Nanobody variants against a DUF1090 family protein

The starting design was a 115-residue nanobody (VHH) that sat across helices and adjoining loops of a DUF1090 family protein from Enterobacteriaceae. All structures and outcomes described here were predicted by a model, and none was measured.

Target sequence: MKRFLFILSTAFIFNTSFAAAPLPKDVQDFRNLAEECEHFAGEQDSDLDEQRQKELDASLQATCGKAVVQLKTLREKYKNDTALMKVINAYDF

Starting design: QLQLVESGGGLVQAGGSMRLSCAASRNFITMYVGWHRQAPGKQRELVAKIFLGITDYADSVKGRFTISRDNTKNTVYLQMNSLKVEDTAVYYCAAESAINGELYWGQGTQVTVSS

Predicted starting complex, target first:
Amino acid sequence: MKRFLFILSTAFIFNTSFAAAPLPKDVQDFRNLAEECEHFAGEQDSDLDEQRQKELDASLQATCGKAVVQLKTLREKYKNDTALMKVINAYDF
Amino acid sequence: QLQLVESGGGLVQAGGSMRLSCAASRNFITMYVGWHRQAPGKQRELVAKIFLGITDYADSVKGRFTISRDNTKNTVYLQMNSLKVEDTAVYYCAAESAINGELYWGQGTQVTVSS
């Protein structure tokens, strides 16, 4: 007995190579920026010292500020693509 | 939908201090958030606003009031020092989306400064 157990099961393992369609680069860049924005926002505690507050404010402006601009652009560009609009609008801005 | 709830108001003596809080029902990281006030018989006026660390104040409160934000608590604060009788008003928190301009208001909290 033996097996052929094979392996046909490993054919279904290629399901791990069953990747979703790649996102357009501008959508991928937006997601990365939005995630950085959320990261820095989660560090903004009202008890931070002045130097840390200034560093964090700069990071928030560079990430969240840009993300707002990109979100507006992407919503217009992809307004007729329901799947991409779901991805773009997944961020709670 | 965004809900805003103000707290911290009450009665205080002139020269005293008070801190108001505005808690949001969800994060509002990319929103302009401000405090407005309305004294009896007057129009509502902007007191202070904050967006991504950038602040602005009405001339009548500069140096006395400080707006700040804690995104870990979805809360914006107004620290009011050196209070004057003319600061007596209902204080409202407002948030405006930088993305689509939608504007949300809290219910207001009364601040009364007695001499």

Residues are numbered sequentially along each chain, without an antibody scheme. In the binder's CDR1, Arg26 formed a salt bridge and Asn27 a hydrogen bond with target Asp92. Ile29 lay against target Ala41 and Cys64, and Thr30 against Val68 and Phe93. From CDR2, Leu52 and Ile54 met target Gln61, with Leu52 also reaching Cys64. In CDR3, the Ala98 backbone hydrogen-bonded to target Lys72, and Ile99 covered Val68, Leu71 and Phe93. Framework residues Asp70 and Asn71 hydrogen-bonded to the target loop running from Gln44 to Ser46. Each mutant was built from and compared with the working design, the best sequence up to that point.

Mutant 1. With I29L, M31S and Y32D, the modelled interface deteriorated sharply. No reliable pose was obtained. Only Ile29 had been in steady contact with the target, at Ala41 and Cys64, although Met31 and Tyr32 may have supported the shape of CDR1. The effects could not be separated, and the starting sequence remained the working design.

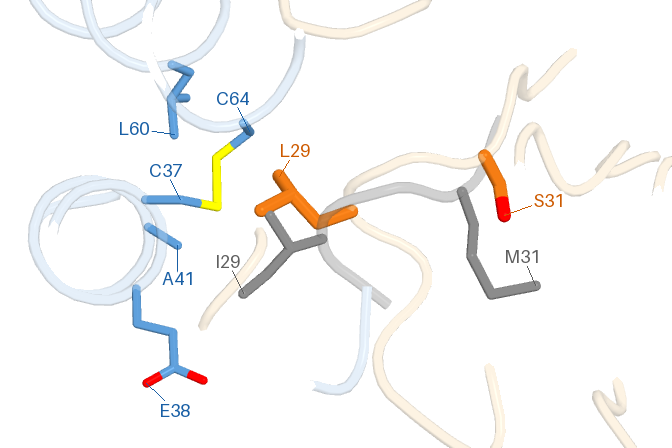
I29L and M31S near target Ala41, Leu60 and Cys64, with old side chains in gray, new ones in orange and target residues in blue. These views use one predicted model apiece and draw its polar contacts as dashes; the text counts only contacts that most of the models share.

Mutant 2. T30L and M31F together improved the modelled interface. Like the threonine before it, Leu30 rested on target Val68 and Phe93 and hydrogen-bonded to the Phe93 backbone, doing so through its own backbone. It also reached target Cys64, which binder Ile29 gave up. Phe31 grazed Phe93, where methionine had made no steady contact. Either mutation could have supplied the gain, and both entered the working design.

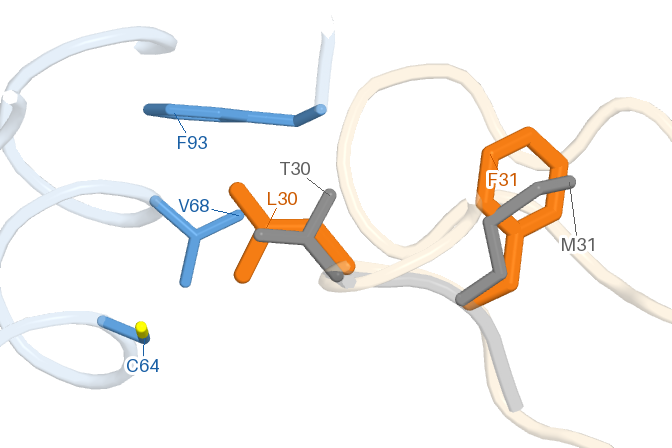
T30L and M31F beside target Cys64, Val68 and Phe93.

Mutant 3. L52W caused a large deterioration of the modelled interface. Leu52 had fitted against target Gln61 and Cys64 while its backbone hydrogen-bonded to Gln61. With tryptophan, the binder could not be placed with confidence. The broad, rigid indole probably did not fit where leucine lay so close to the helix, and the mutation was dropped.

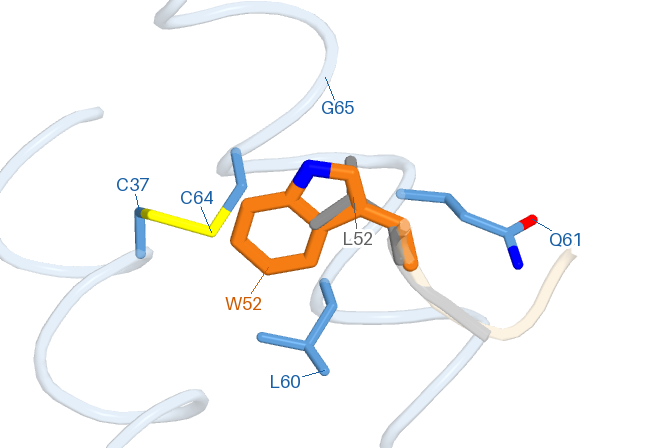
L52W laid onto the earlier design's pose, near target Leu60, Gln61 and Cys64.

Mutant 4. When F31Y, E96V and I99V were combined, the modelled interface deteriorated markedly. Tyr31 brushed target Phe93 as phenylalanine had, Val99 kept isoleucine's contact with target Leu71, and position 96 had no steady partner before or after. The contacts therefore did not explain the loss. None of the mutations was kept.

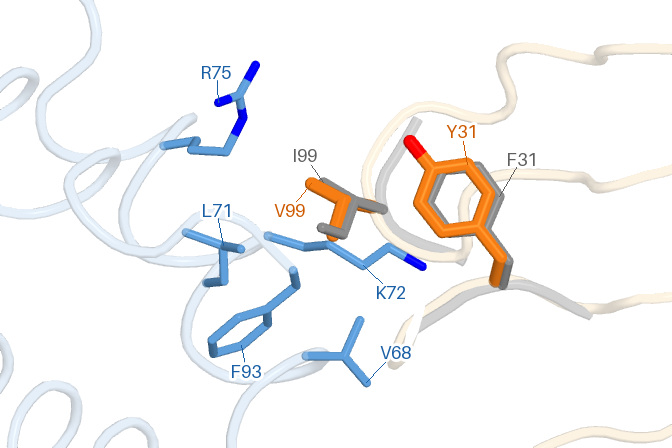
I99V and F31Y with target Val68, Leu71 and Phe93.

Mutant 5. After G53A, the modelled interface deteriorated severely. Gly53 had only skimmed target Asp57 and Gln61. Alanine settled against Asp57, but the backbone hydrogen bonds from binder Leu52 to Gln61 and from binder Thr72 to Gln44 disappeared. The added methyl group, or the loss of glycine's backbone freedom, may have shifted the binder on the helix. Glycine stayed.

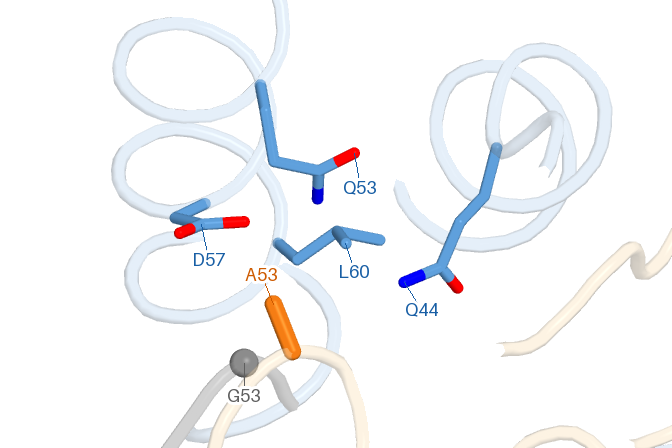
G53A among target Gln44, Asp57 and Leu60.

Mutant 6. L52F was paired with G53K, and the modelled interface deteriorated greatly. Leucine's fit against target Gln61 and Cys64 gave way to an uncertain pose. Lysine might in principle have paired with nearby target Asp57, but both mutations added bulk at positions where a larger residue had already fared poorly. The working design was unchanged.

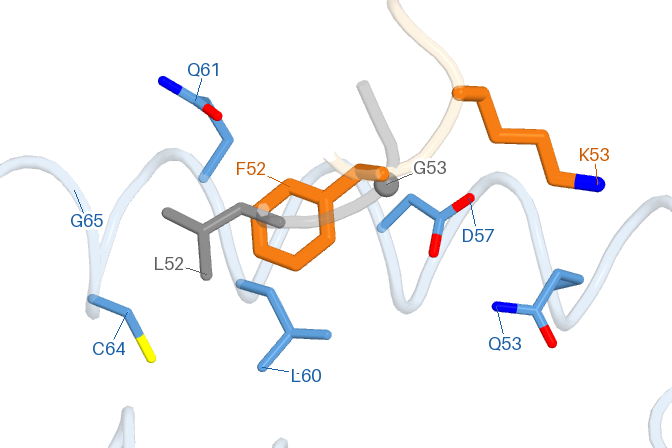
L52F and G53K facing target Asp57, Gln61 and Cys64.

Mutant 7. N27T improved the modelled interface. In the working design, Asn27 had made only glancing contact with target Asp92 and Phe93, whereas Thr27 hydrogen-bonded to the Asp92 backbone. The compact, beta-branched threonine may have helped hold CDR1 in a shape suited to the end of the target chain. It was carried forward.

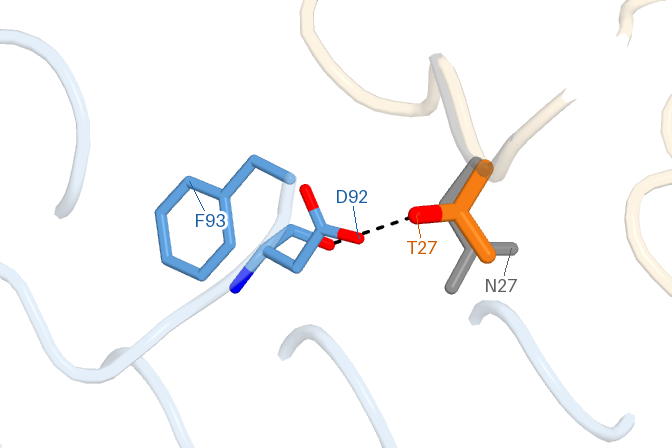
N27T next to target Asp92 and Phe93.

Mutant 8. Under T27N, F28V and I99V, the modelled interface deteriorated. Asn27 retained the hydrogen bond to the target's Asp92 backbone and Val99 still met Leu71, but Val28 lacked phenylalanine's light touch on Phe93. Binder Ile29 and Leu30 also lost their backbone hydrogen bonds to Phe93. Undoing the favorable threonine was a plausible cause, though it was not isolated here. The set was discarded.

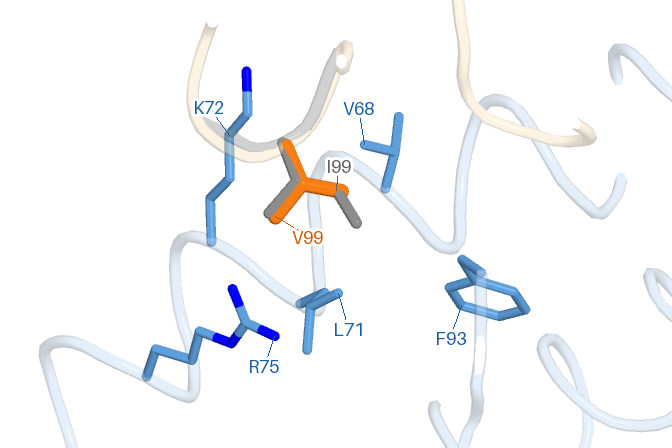
I99V near target Val68, Leu71 and Phe93.

Mutant 9. I99V alone left the modelled interface essentially unchanged. Valine, a carbon smaller but likewise branched and hydrophobic, leaned on target Leu71 as isoleucine had. This suggested that the losses in mutants 4 and 8 arose from the accompanying mutations or from the combinations. The working design kept Ile99.

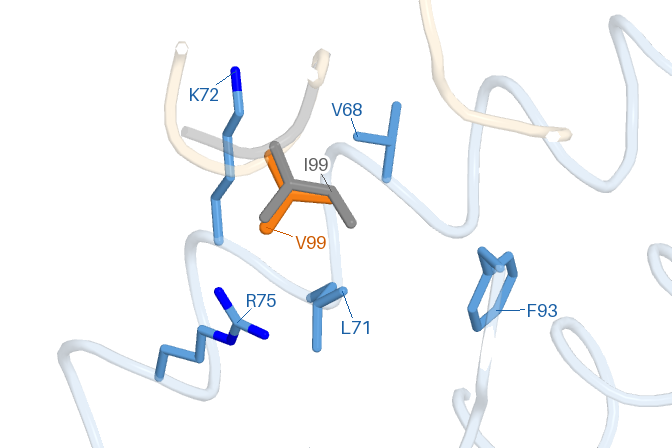
I99V with target Leu71 and its neighbors Val68, Lys72 and Arg75.

Mutant 10. R26T, T27D and A98G led to a steep deterioration of the modelled interface. The old residues had supplied the salt bridge to target Asp92, a hydrogen bond to its backbone and another to target Lys72; the mutant had no dependable pose. Removing a positive charge while adding a negative one near Asp92 could have turned attraction into repulsion, and glycine may have loosened CDR3. All were set aside.

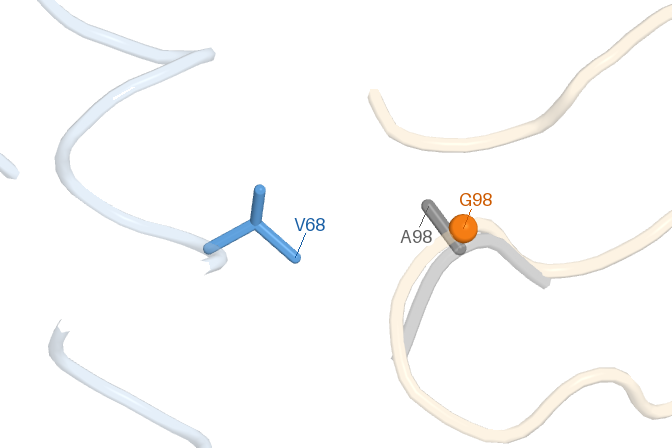
A98G laid onto the earlier design's pose, with target Val68.

Mutant 11. With F31L, L52Q and I99T in place, the modelled interface deteriorated heavily. The pose became too uncertain to assign new contacts. Previously, Phe31 had grazed target Phe93, Leu52 had covered Gln61 and Cys64, and Ile99 had met Leu71. Polar side chains at 52 and 99 probably suited those packing sites less well, although no single mutation could be blamed. The working design stood.

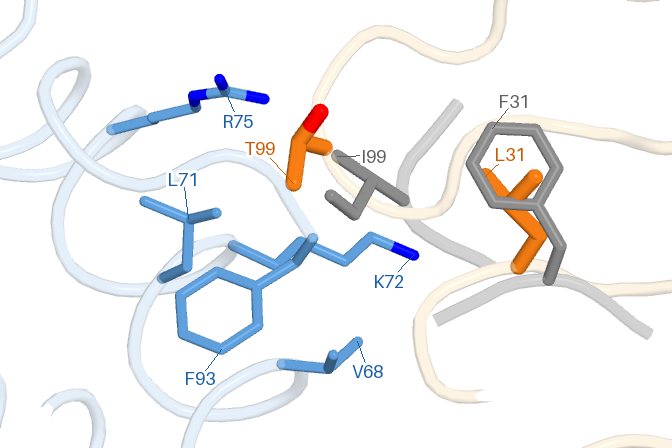
I99T and F31L alongside target Val68, Leu71 and Phe93.

Mutant 12. I29T and L30Y were introduced together, and the modelled interface deteriorated sharply. Ile29 had touched target Ala41, Leu30 had nestled among Cys64, Val68 and Phe93, and both had made backbone hydrogen bonds to Phe93. No trustworthy placement remained. Threonine may have offered too little nonpolar surface, or tyrosine too much bulk, and neither was retained.

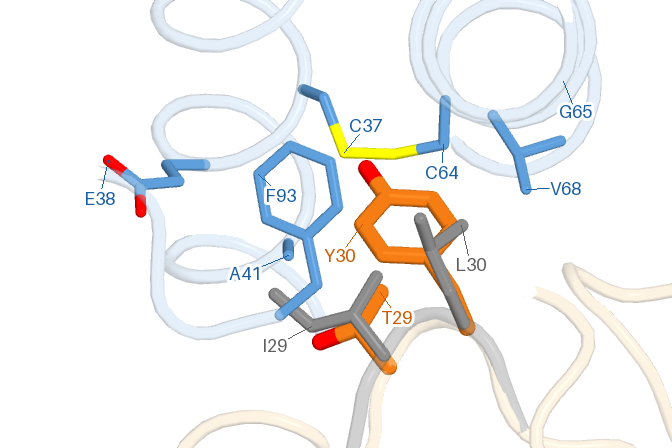
L30Y and I29T laid onto the earlier design's pose, near target Ala41, Cys64, Val68 and Phe93.

Mutant 13. I99W produced a large deterioration in the modelled interface. Tryptophan still contacted target Leu71, as isoleucine had, but framework residue Asn71 of the binder came away from target Ala41. A loss in another part of the interface suggested that the larger ring had nudged the whole binder. The mutation was not kept.

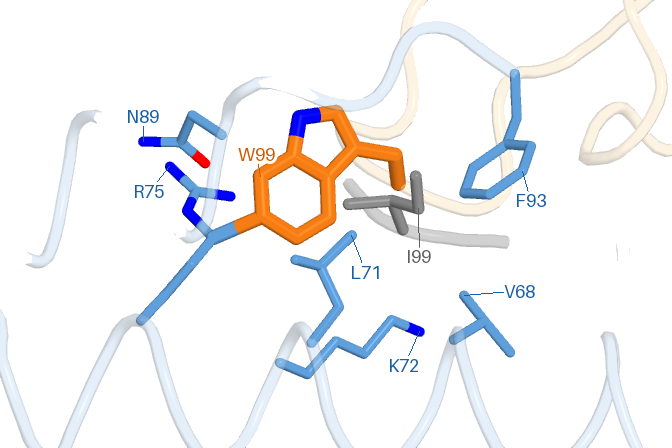
I99W among target Val68, Leu71, Asn89 and Phe93.

Mutant 14. On making R26L, the modelled interface deteriorated markedly. Arg26 had formed the salt bridge with target Asp92, while leucine found no steady partner. Because this mutation stood alone, it was the clearest indication that a long, positively charged side chain mattered opposite that carboxylate. Arginine stayed in the working design.

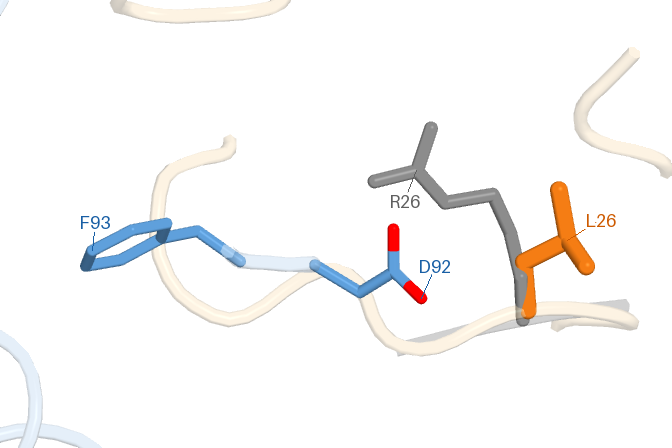
R26L opposite target Asp92 and Phe93.

Mutant 15. The combination of F28V, L30T and I99V improved the modelled interface. Val28 lost phenylalanine's faint contact with target Phe93. Thr30 gave up Cys64 but still lay against Val68 and Phe93 and hydrogen-bonded to the Phe93 backbone, while Val99 met Val68 as well as Leu71. Elsewhere in the binder, Arg26 gained a hydrogen bond to the target's Asp92 backbone, Thr27 closed against Asp92, and Ile29 reached Leu60 while losing its backbone bond to Phe93. The smaller side chains may jointly have let the loops settle more snugly. All three joined the working design.

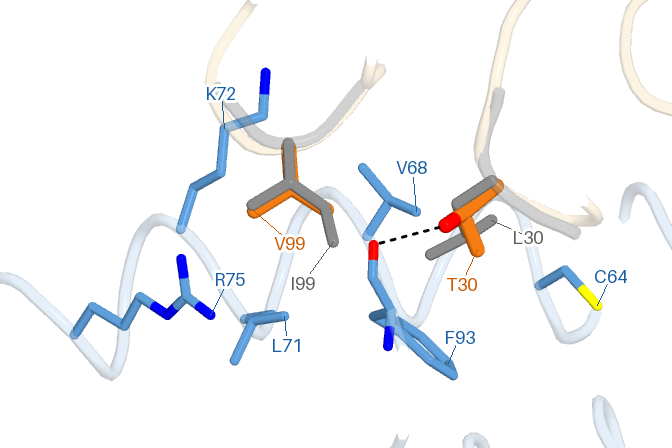
I99V and L30T with target Cys64, Val68, Leu71 and Phe93.

Mutant 16. Following R26A, L52D and V99Y, the modelled interface deteriorated severely. Arg26 had paired with target Asp92, Leu52 had covered Leu60, Gln61 and Cys64, and Val99 had rested on Val68 and Leu71. The mutant could not be positioned reliably. Loss of the salt bridge, a charge on a largely nonpolar patch and a bulky ring at 99 could each have contributed. None was adopted.

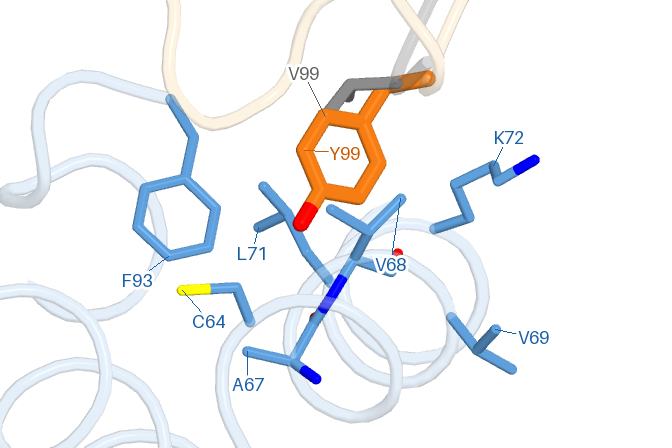
V99Y laid onto the earlier design's pose, near target Val68, Leu71 and Lys72.

The best design overall was mutant 15, which differed from the start by N27T, F28V, M31F and I99V, with position 30 back at threonine. Its modelled interface was greatly improved over the starting one and was predicted with confidence.

Final design: QLQLVESGGGLVQAGGSMRLSCAASRTVITFYVGWHRQAPGKQRELVAKIFLGITDYADSVKGRFTISRDNTKNTVYLQMNSLKVEDTAVYYCAAESAVNGELYWGQGTQVTVSS

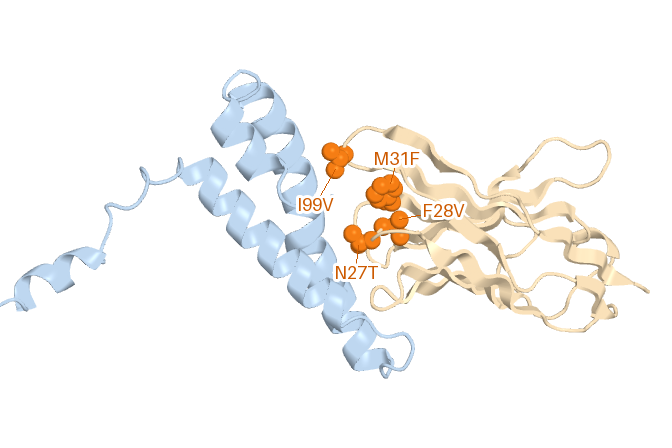
The whole final complex, with the target in pale blue, the binder in pale orange and the side chains that differ from the start as orange spheres.

Against this target, the predictions favored a binder with polar anchors on the loops and modestly sized aliphatic side chains on the helices. At target Asp92, they favored arginine at binder position 26 for the salt bridge, with threonine at 27. Along the helices, the preferred design placed Ile29 on Ala41 and Leu60, Leu52 on Leu60, Gln61 and Cys64, and Val99 on Val68 and Leu71; isoleucine served about equally well at 99. Position 30 accommodated threonine or leucine against target Val68 and Phe93, though these were never compared alone, and neither Val28 nor Phe31 was tested in isolation. Binder Ile54 on Gln61, and Asp70, Asn71 and Thr72 on the Gln44 to Ser46 loop, completed the interface. They were never varied, so any cost of Asp70 lying near the like-charged target Asp45 remained unknown.

The predictions most clearly disfavored replacing Arg26 with leucine, adding a side chain at Gly53, or placing tryptophan at 52 or 99. Other aromatic or polar residues at 52 and 99, and replacements of Ile29, also fared poorly, although they were tried only in combinations. Overall, they favored keeping the charge pair, the CDR2 glycine and compact hydrophobic contacts over adding bulk against the helices.